# Fitting an antibody to a DUF6455 protein

The target, a DUF6455 domain-containing protein from Shimia gijangensis, poses a problem of mixed chemistry. Its site combines acidic, basic and oily side chains with exposed backbone, so a binder must cover nonpolar surface without stranding polar groups. All structures and effects here come from prediction, and no binding was measured.

Target sequence: MKDVKKPKGYIGLMERMAEHMGIDLTQCQDELGISPFTIERMMEKCSACGESADCVSILSQPQTADSEQPPSYCCNRKVLMHLARSTAKSD

Starting antibody Fv: VH: EVQLVESGAEVKKPGASVKVSCKASGYTFIGYFIHWVRQAPGQRLEWMGWINPYSGRTKYSQKFQDRVTITRDTSASTAYMELSSLRSEDTAIYYCARLNSYLDFETARIIALTFDYWGQGTLVTVSS VL: QSALTQPASVSGSPGQSITISCTGTSSEIGDHDYVSWFQQHPGKAPKLMLYDVSKRASGVSSRFSGSKSGNTASLTISGLQAEDEADYYCSSLAKKGRWVFGGGTKLTVL

Co-folded model of the target and the binder:
Amino acid sequence: MKDVKKPKGYIGLMERMAEHMGIDLTQCQDELGISPFTIERMMEKCSACGESADCVSILSQPQTADSEQPPSYCCNRKVLMHLARSTAKSD
Amino acid sequence: EVQLVESGAEVKKPGASVKVSCKASGYTFIGYFIHWVRQAPGQRLEWMGWINPYSGRTKYSQKFQDRVTITRDTSASTAYMELSSLRSEDTAIYYCARLNSYLDFETARIIALTFDYWGQGTLVTVSS
Amino acid sequence: QSALTQPASVSGSPGQSITISCTGTSSEIGDHDYVSWFQQHPGKAPKLMLYDVSKRASGVSSRFSGSKSGNTASLTISGLQAEDEADYYCSSLAKKGRWVFGGGTKLTVL
């Protein structure tokens, strides 16, 4: 997301995970009125995650049917899964 | 403490343009979408569009998309709505409103997605 | 025309209850809960009364309640008072990030 302030040390893993899951975060933000502060909070949760090495490893693999599920430790798991379902049904 | 203060009334001739300002205070301006809604005398509220003040991205009503431009100045905490090619039927009160949005991370639900604060309204009169 | 459908007017006597309906499509009303109600007195900006179908905004009397069934949302005002005389609008999130208001309802007390 280019429309929010990024936390110090944030390396973009939340955005990469969303892309890996097939989510267009900008479209979701526009269509649901998601506040830039909510996106900032998602990034803050991600930047505080202790599992970045495992997350990077997952993101280096090809997309599969399981790509719609973030790892169980992901602080944004429930939100990302909800957005993935909403994006898939947006017709 | 949250306030949206709009610019003063305008009188315009057909074919002109008008630009209404909406100055925000009491909160962090770039954190909330600003919407514009108009109301002709005795008529309903009519949604015109929104701006994400952080990015500058906009969405417009299909009715107004050819004539409306919504902008902002983040250093002044101010949103603007410009309507061009004015006609007499554009005579209306123009409101800005803040869109609230709270995401509950436990349920993944967006809560209180609504217009919680409104400007006082700006009367624009279009007469020949 | 894409406005949500409301009755043009409703009336009631002090102390009575009234209900104002707001009908749209499934994508506007039925499939989500982002429905709000606004009160507007003459010459004033709209004031948020209810959000998320049934949640009262801060400071709003418990006489105001909301519900939804299918594609119709409802605002109910119990114990009508003279100050409730106003115009009432519903709003909702529409497709592709657009928003819609209802046509408005004039409430007359007495």

H: and L: mark the antibody's heavy and light chains, each numbered sequentially; unprefixed residues are the target's. Each trial is compared with the parent sequence, the best design so far.

## The Asp30 to Phe37 stretch

Should L:G97R be made, predicted recognition of the target will deteriorate sharply. L:Gly97, in CDR-L3, grazes Asp30 and Glu31. Arginine might seem a natural partner for these acids, yet the variant cannot be placed reliably. There may be no room for it, or the loop may need glycine's flexibility.

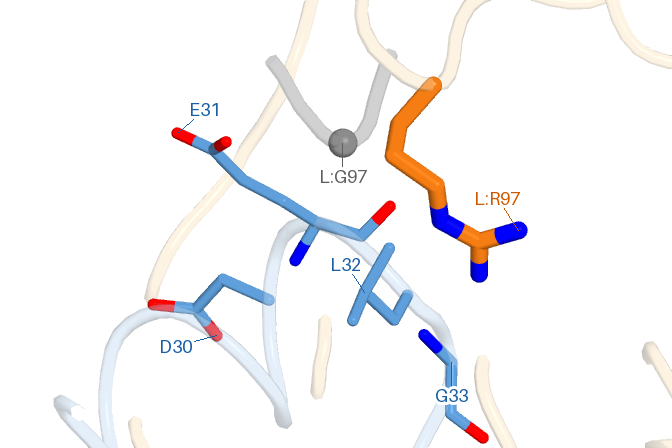
L:G97R near Asp30, Glu31, Leu32 and Gly33, with the old side chain gray, the new one orange and the target blue. These views use one predicted model apiece and draw its polar contacts as dashes; a bond that most other predictions lack is treated as absent in the text.

The short version for H:T28Q: likely no change in binding. Threonine and glutamine both rest against Phe37 from CDR-H1, so the longer side chain apparently adds little.

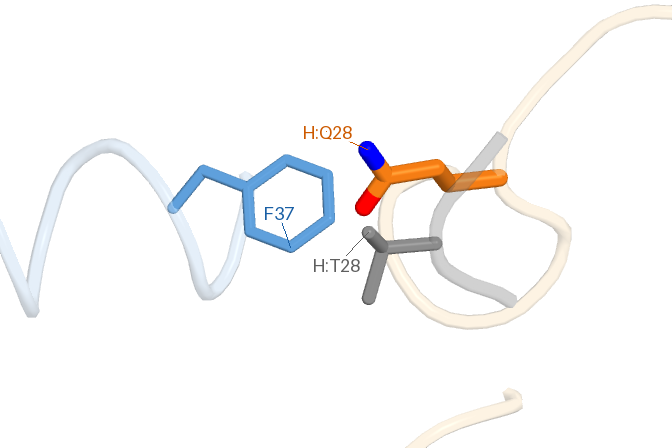
H:T28Q beside Phe37.

When H:F33G is modeled, the complex is greatly destabilized. H:Phe33, in CDR-H1, covers the target's Gly33, and without the ring no dependable arrangement emerges. A target glycine leaves backbone exposed, and a broad side chain probably fills the space above it.

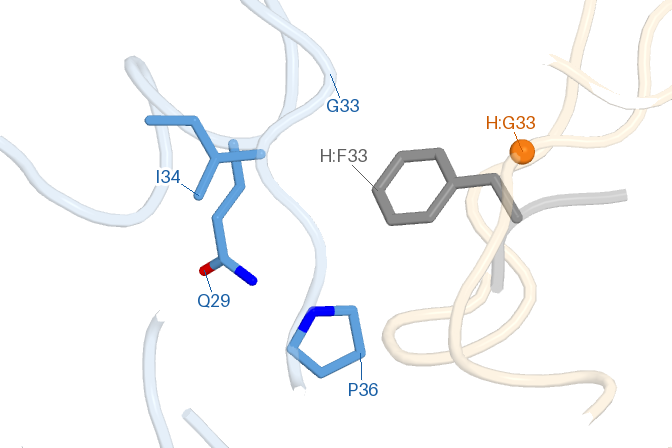
H:F33G with Gln29, Gly33, Ile34 and Pro36.

H:L113D is expected to improve binding. The CDR-H3 leucine lies against Leu32 and Gly33, whereas aspartate makes no lasting target contact. Elsewhere, H:Ser101 gains a hydrogen bond to the Leu32 backbone and H:Arg109 reaches His82, while bonds to Ser35 and Lys5 disappear. The benefit may be indirect, through a resettled loop. This variant becomes the parent sequence.

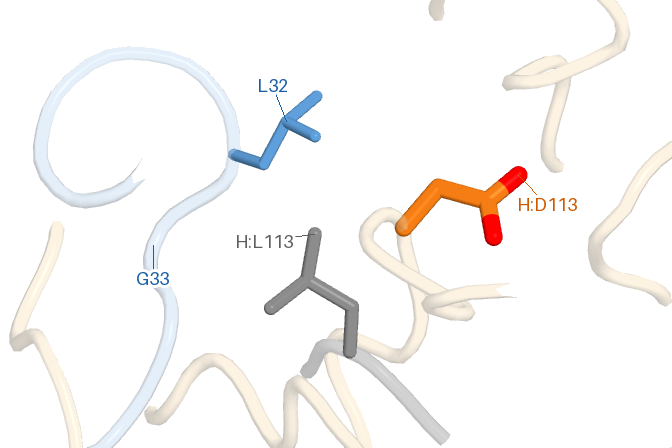
H:L113D near Leu32 and Gly33.

## The N-terminal segment and the Val79 patch

Should H:Y54F be made, predicted recognition will continue essentially unaltered. In CDR-H2, tyrosine touches Asp3 and Pro36 and hydrogen-bonds to the Asp3 backbone. Phenylalanine loses that bond but keeps both neighbors and adds Val4, suggesting that the hydroxyl is dispensable.

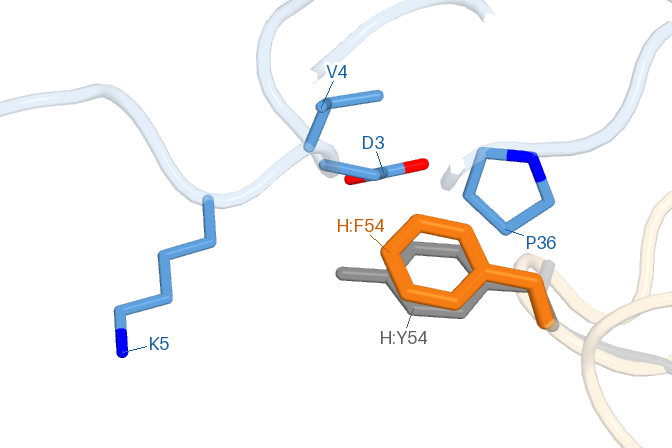
H:Y54F with Asp3, Val4, Lys5 and Pro36.

The short version for H:L103F: likely worse binding. This CDR-H3 leucine meets Val79, and phenylalanine extends to His82 as well. However, H:Arg109 and H:Ile110 lose their hold on His82. Despite some gains elsewhere, the ring may displace more than it contributes.

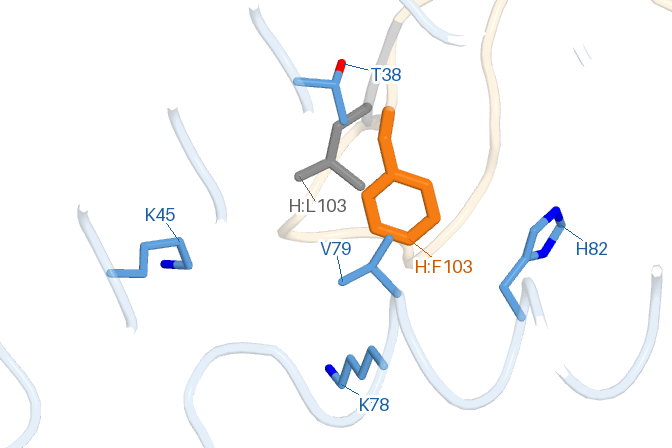
H:L103F among Thr38, Lys45, Lys78, Val79 and His82.

## Around Gly33 and its flanks

When H:F33H is modeled, the complex is destabilized. Histidine touches Asp30 and Gly33 just as phenylalanine does, so contacts alone do not explain the loss. A smaller, more polar ring may cover this surface less well.

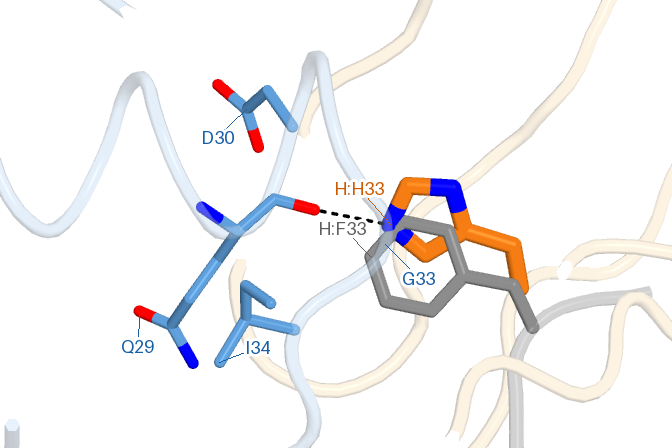
H:F33H with Gln29, Asp30, Gly33 and Ile34.

L:G97R, now tried on the parent sequence carrying H:L113D, is expected to weaken binding severely. Glycine skims Glu31, and arginine again leaves the complex unresolved. A nearby opposite charge is evidently not enough.

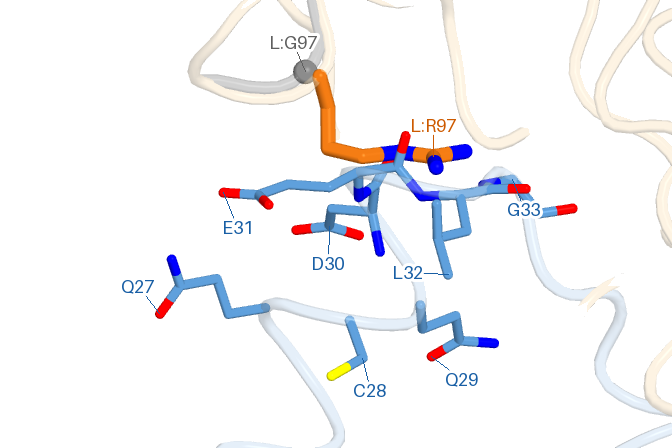
L:G97R laid onto the earlier design's pose, beside target residues Gln27 through Gly33.

Should H:I30Y be made, predicted recognition will stay about the same. The CDR-H1 isoleucine only brushes Pro36, while tyrosine reaches Lys5 and Phe37 and hydrogen-bonds to Glu40. Meanwhile H:Phe33 leaves Asp30 and Gly33, and H:Ser101 loses its bond to Leu32. Gains at the rim seem to be offset at the center.

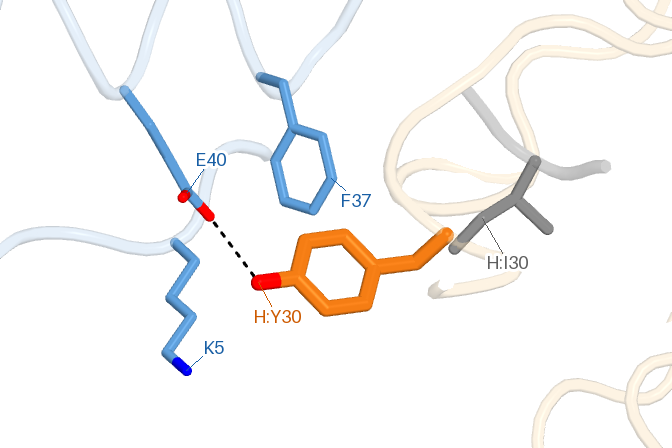
H:I30Y with Lys5, Phe37 and Glu40.

The short version for H:F33W: likely no change. Tryptophan keeps Asp30 and Gly33, spreads onto Gln29 and Ile34, and hydrogen-bonds to the Asp30 backbone. A larger ring is tolerated, but the contacts leave unclear why it brings no benefit.

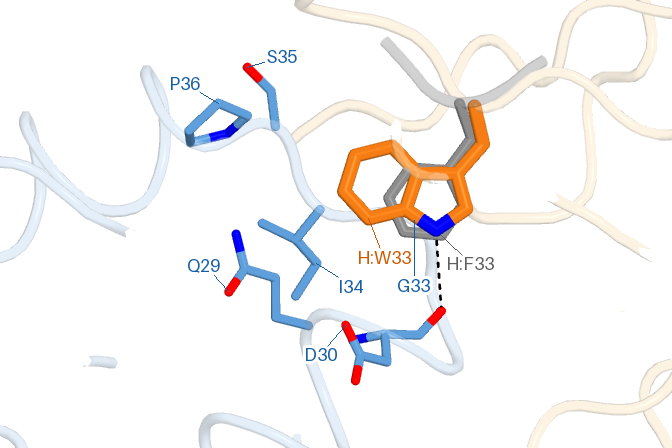
H:F33W over Gln29, Asp30 and Gly33 through Pro36.

When L:L93P is modeled, the complex is destabilized. The CDR-L3 leucine lightly touches Glu31 and Leu32; proline holds neither. Although some heavy-chain contacts form, those to His82 are lost. Proline's constrained backbone may disturb both this loop and neighboring CDR-H3.

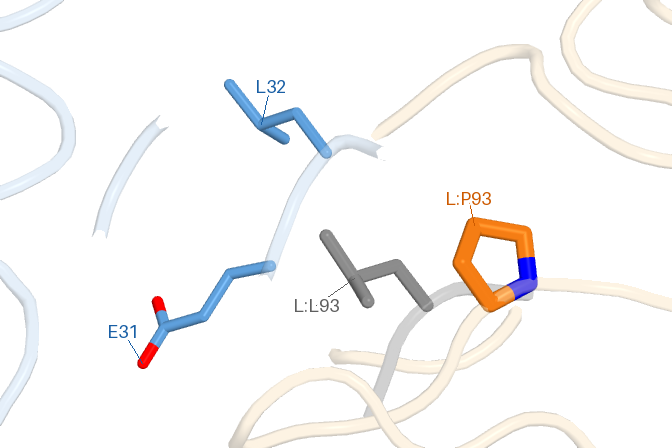
L:L93P near Glu31 and Leu32.

H:F33H together with H:L103A is expected to weaken binding greatly. The original side chains cover Asp30, Gly33 and Val79, and the double variant finds no reliable placement. Histidine alone does less harm, so shortening H:Leu103 probably compounds the loss.

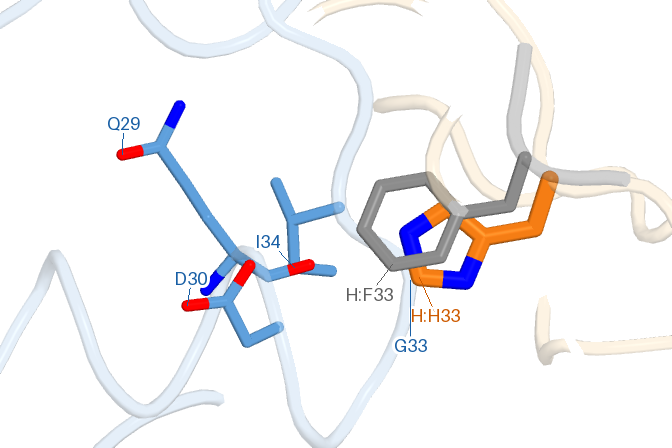
H:F33H, one of the paired mutations, with Gln29, Asp30, Gly33 and Ile34.

Should H:Y54I and H:S101W be made together, predicted recognition will deteriorate sharply. The tyrosine contacts Asp3 and Pro36, while the CDR-H3 serine nestles against Gly33 and bonds to the Leu32 backbone. The variant's binding geometry is uncertain. Tryptophan could crowd the serine's niche, but this trial cannot separate the two mutations.

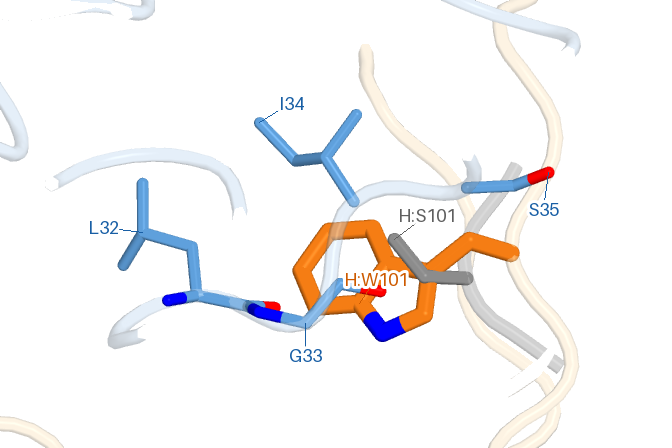
H:S101W, one of the paired mutations, beside Leu32, Gly33, Ile34 and Ser35.

## The rims of the site

The short version for H:Y32N: likely no change. Neither side chain holds a persistent target contact from this CDR-H1 position. H:Gly31 regains its backbone bond to Ser35, without evident benefit.

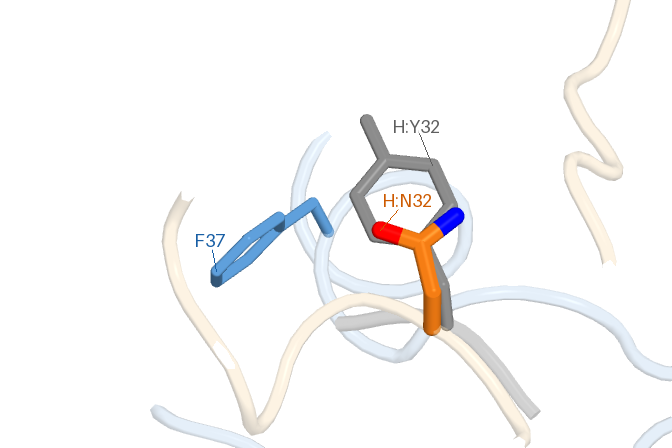
H:Y32N near Phe37.

When H:Y54L and H:A108G are modeled together, the complex is stabilized. Leucine keeps Pro36 but gives up tyrosine's contacts with Asp3. In CDR-H3, alanine leans on Lys78, whereas glycine only skims Lys78, Val79 and His82. The H:Glu106 backbone gains a bond to Lys78 as H:Ile110 loses one to His82. Added flexibility may help the loop settle, though neither mutation can be credited alone. Both enter the parent sequence.

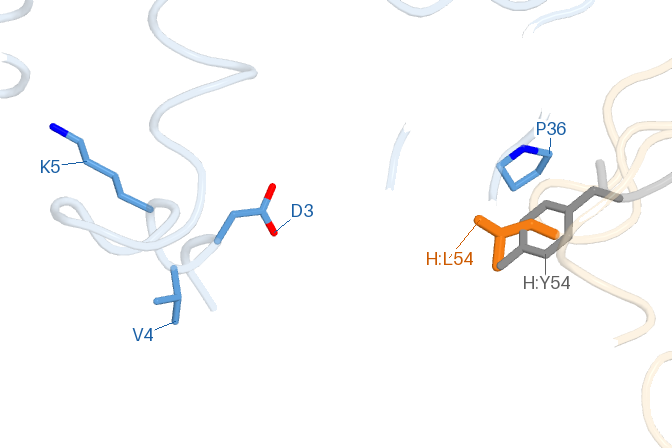
H:Y54L, one of the paired mutations, with Asp3, Val4, Lys5 and Pro36.

## The surface around Gln29 and Asp30

H:R57Y is expected to weaken binding. From CDR-H2, arginine lies along Thr26, hydrogen-bonds to Gln29 and forms a salt bridge with Asp30. Tyrosine merely touches Asp30, and a neutral ring seems a poor substitute for that charged partnership.

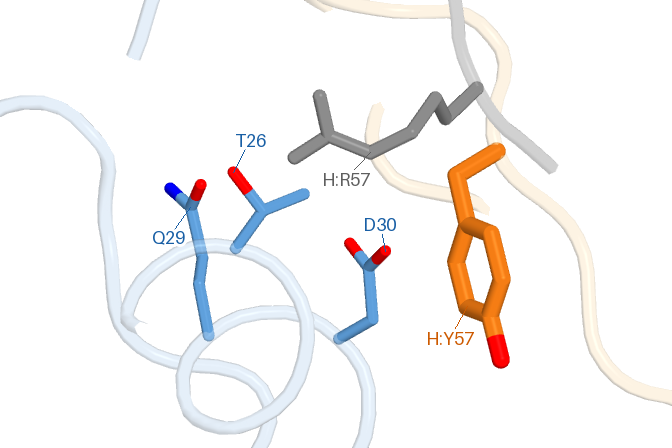
H:R57Y with Thr26, Gln29 and Asp30.

Should H:F33Y be made, predicted recognition will improve. In this parent sequence, phenylalanine sits against Gln29, Ser35 and Pro36. Tyrosine covers Asp30 and Gly33 and hydrogen-bonds to Asp30 and the Gln29 backbone, while H:Ser101 gains a bond to the Gly33 backbone. The hydroxyl plausibly adds polar anchoring while preserving the ring's shape, and the mutation is kept.

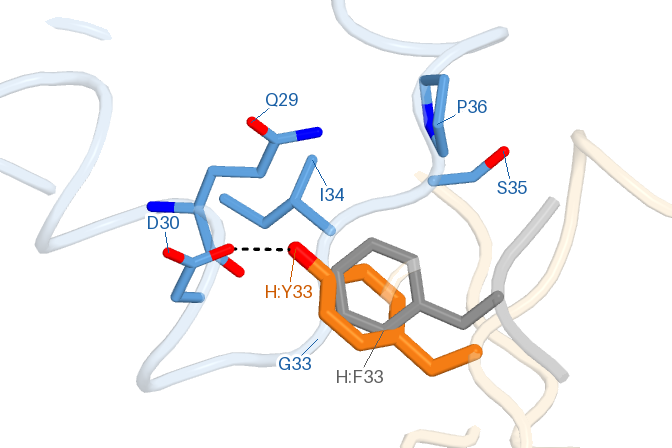
H:F33Y over Gln29, Asp30 and Gly33 through Pro36.

## What the target wants from a binder

The best design overall carries H:F33Y, H:Y54L, H:A108G and H:L113D. It is predicted to bind far better than the start, with a confidently modeled interface.

Final sequence: VH: EVQLVESGAEVKKPGASVKVSCKASGYTFIGYYIHWVRQAPGQRLEWMGWINPLSGRTKYSQKFQDRVTITRDTSASTAYMELSSLRSEDTAIYYCARLNSYLDFETGRIIADTFDYWGQGTLVTVSS VL: QSALTQPASVSGSPGQSITISCTGTSSEIGDHDYVSWFQQHPGKAPKLMLYDVSKRASGVSSRFSGSKSGNTASLTISGLQAEDEADYYCSSLAKKGRWVFGGGTKLTVL

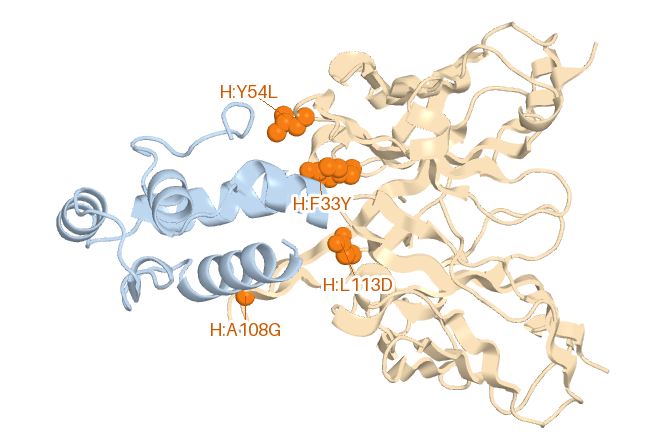
The final complex, with the target pale blue, the binder pale orange and side chains that differ from the start as orange spheres.

Around Gln29, Asp30 and Gly33, the predictions favor a broad aromatic ring at H:33, preferably tyrosine, and a positively charged arginine at H:57. H:Trp50 also rests on Asp30, and the small H:Ser101 bonds to the Gly33 backbone.

Nonpolar side chains cover the flanks. H:Leu103 and H:Phe105 share the Met42 and Val79 patch, H:Leu54 meets Val4 and Pro36, and L:Leu93 touches Leu32. Within CDR-H3, the models prefer aspartate to leucine at H:113, and favor glycine at H:108 as tested alongside H:Leu54.

The predictions argue against arginine at L:97, proline at L:93, glycine or histidine at H:33, tyrosine at H:57, phenylalanine at H:103, and the pairing of H:Ile54 with H:Trp101. The changes tried at H:28, H:30 and H:32 make little difference. Extra contacts alone are a poor guide here, so each mutation is best judged by what it does to the whole interface.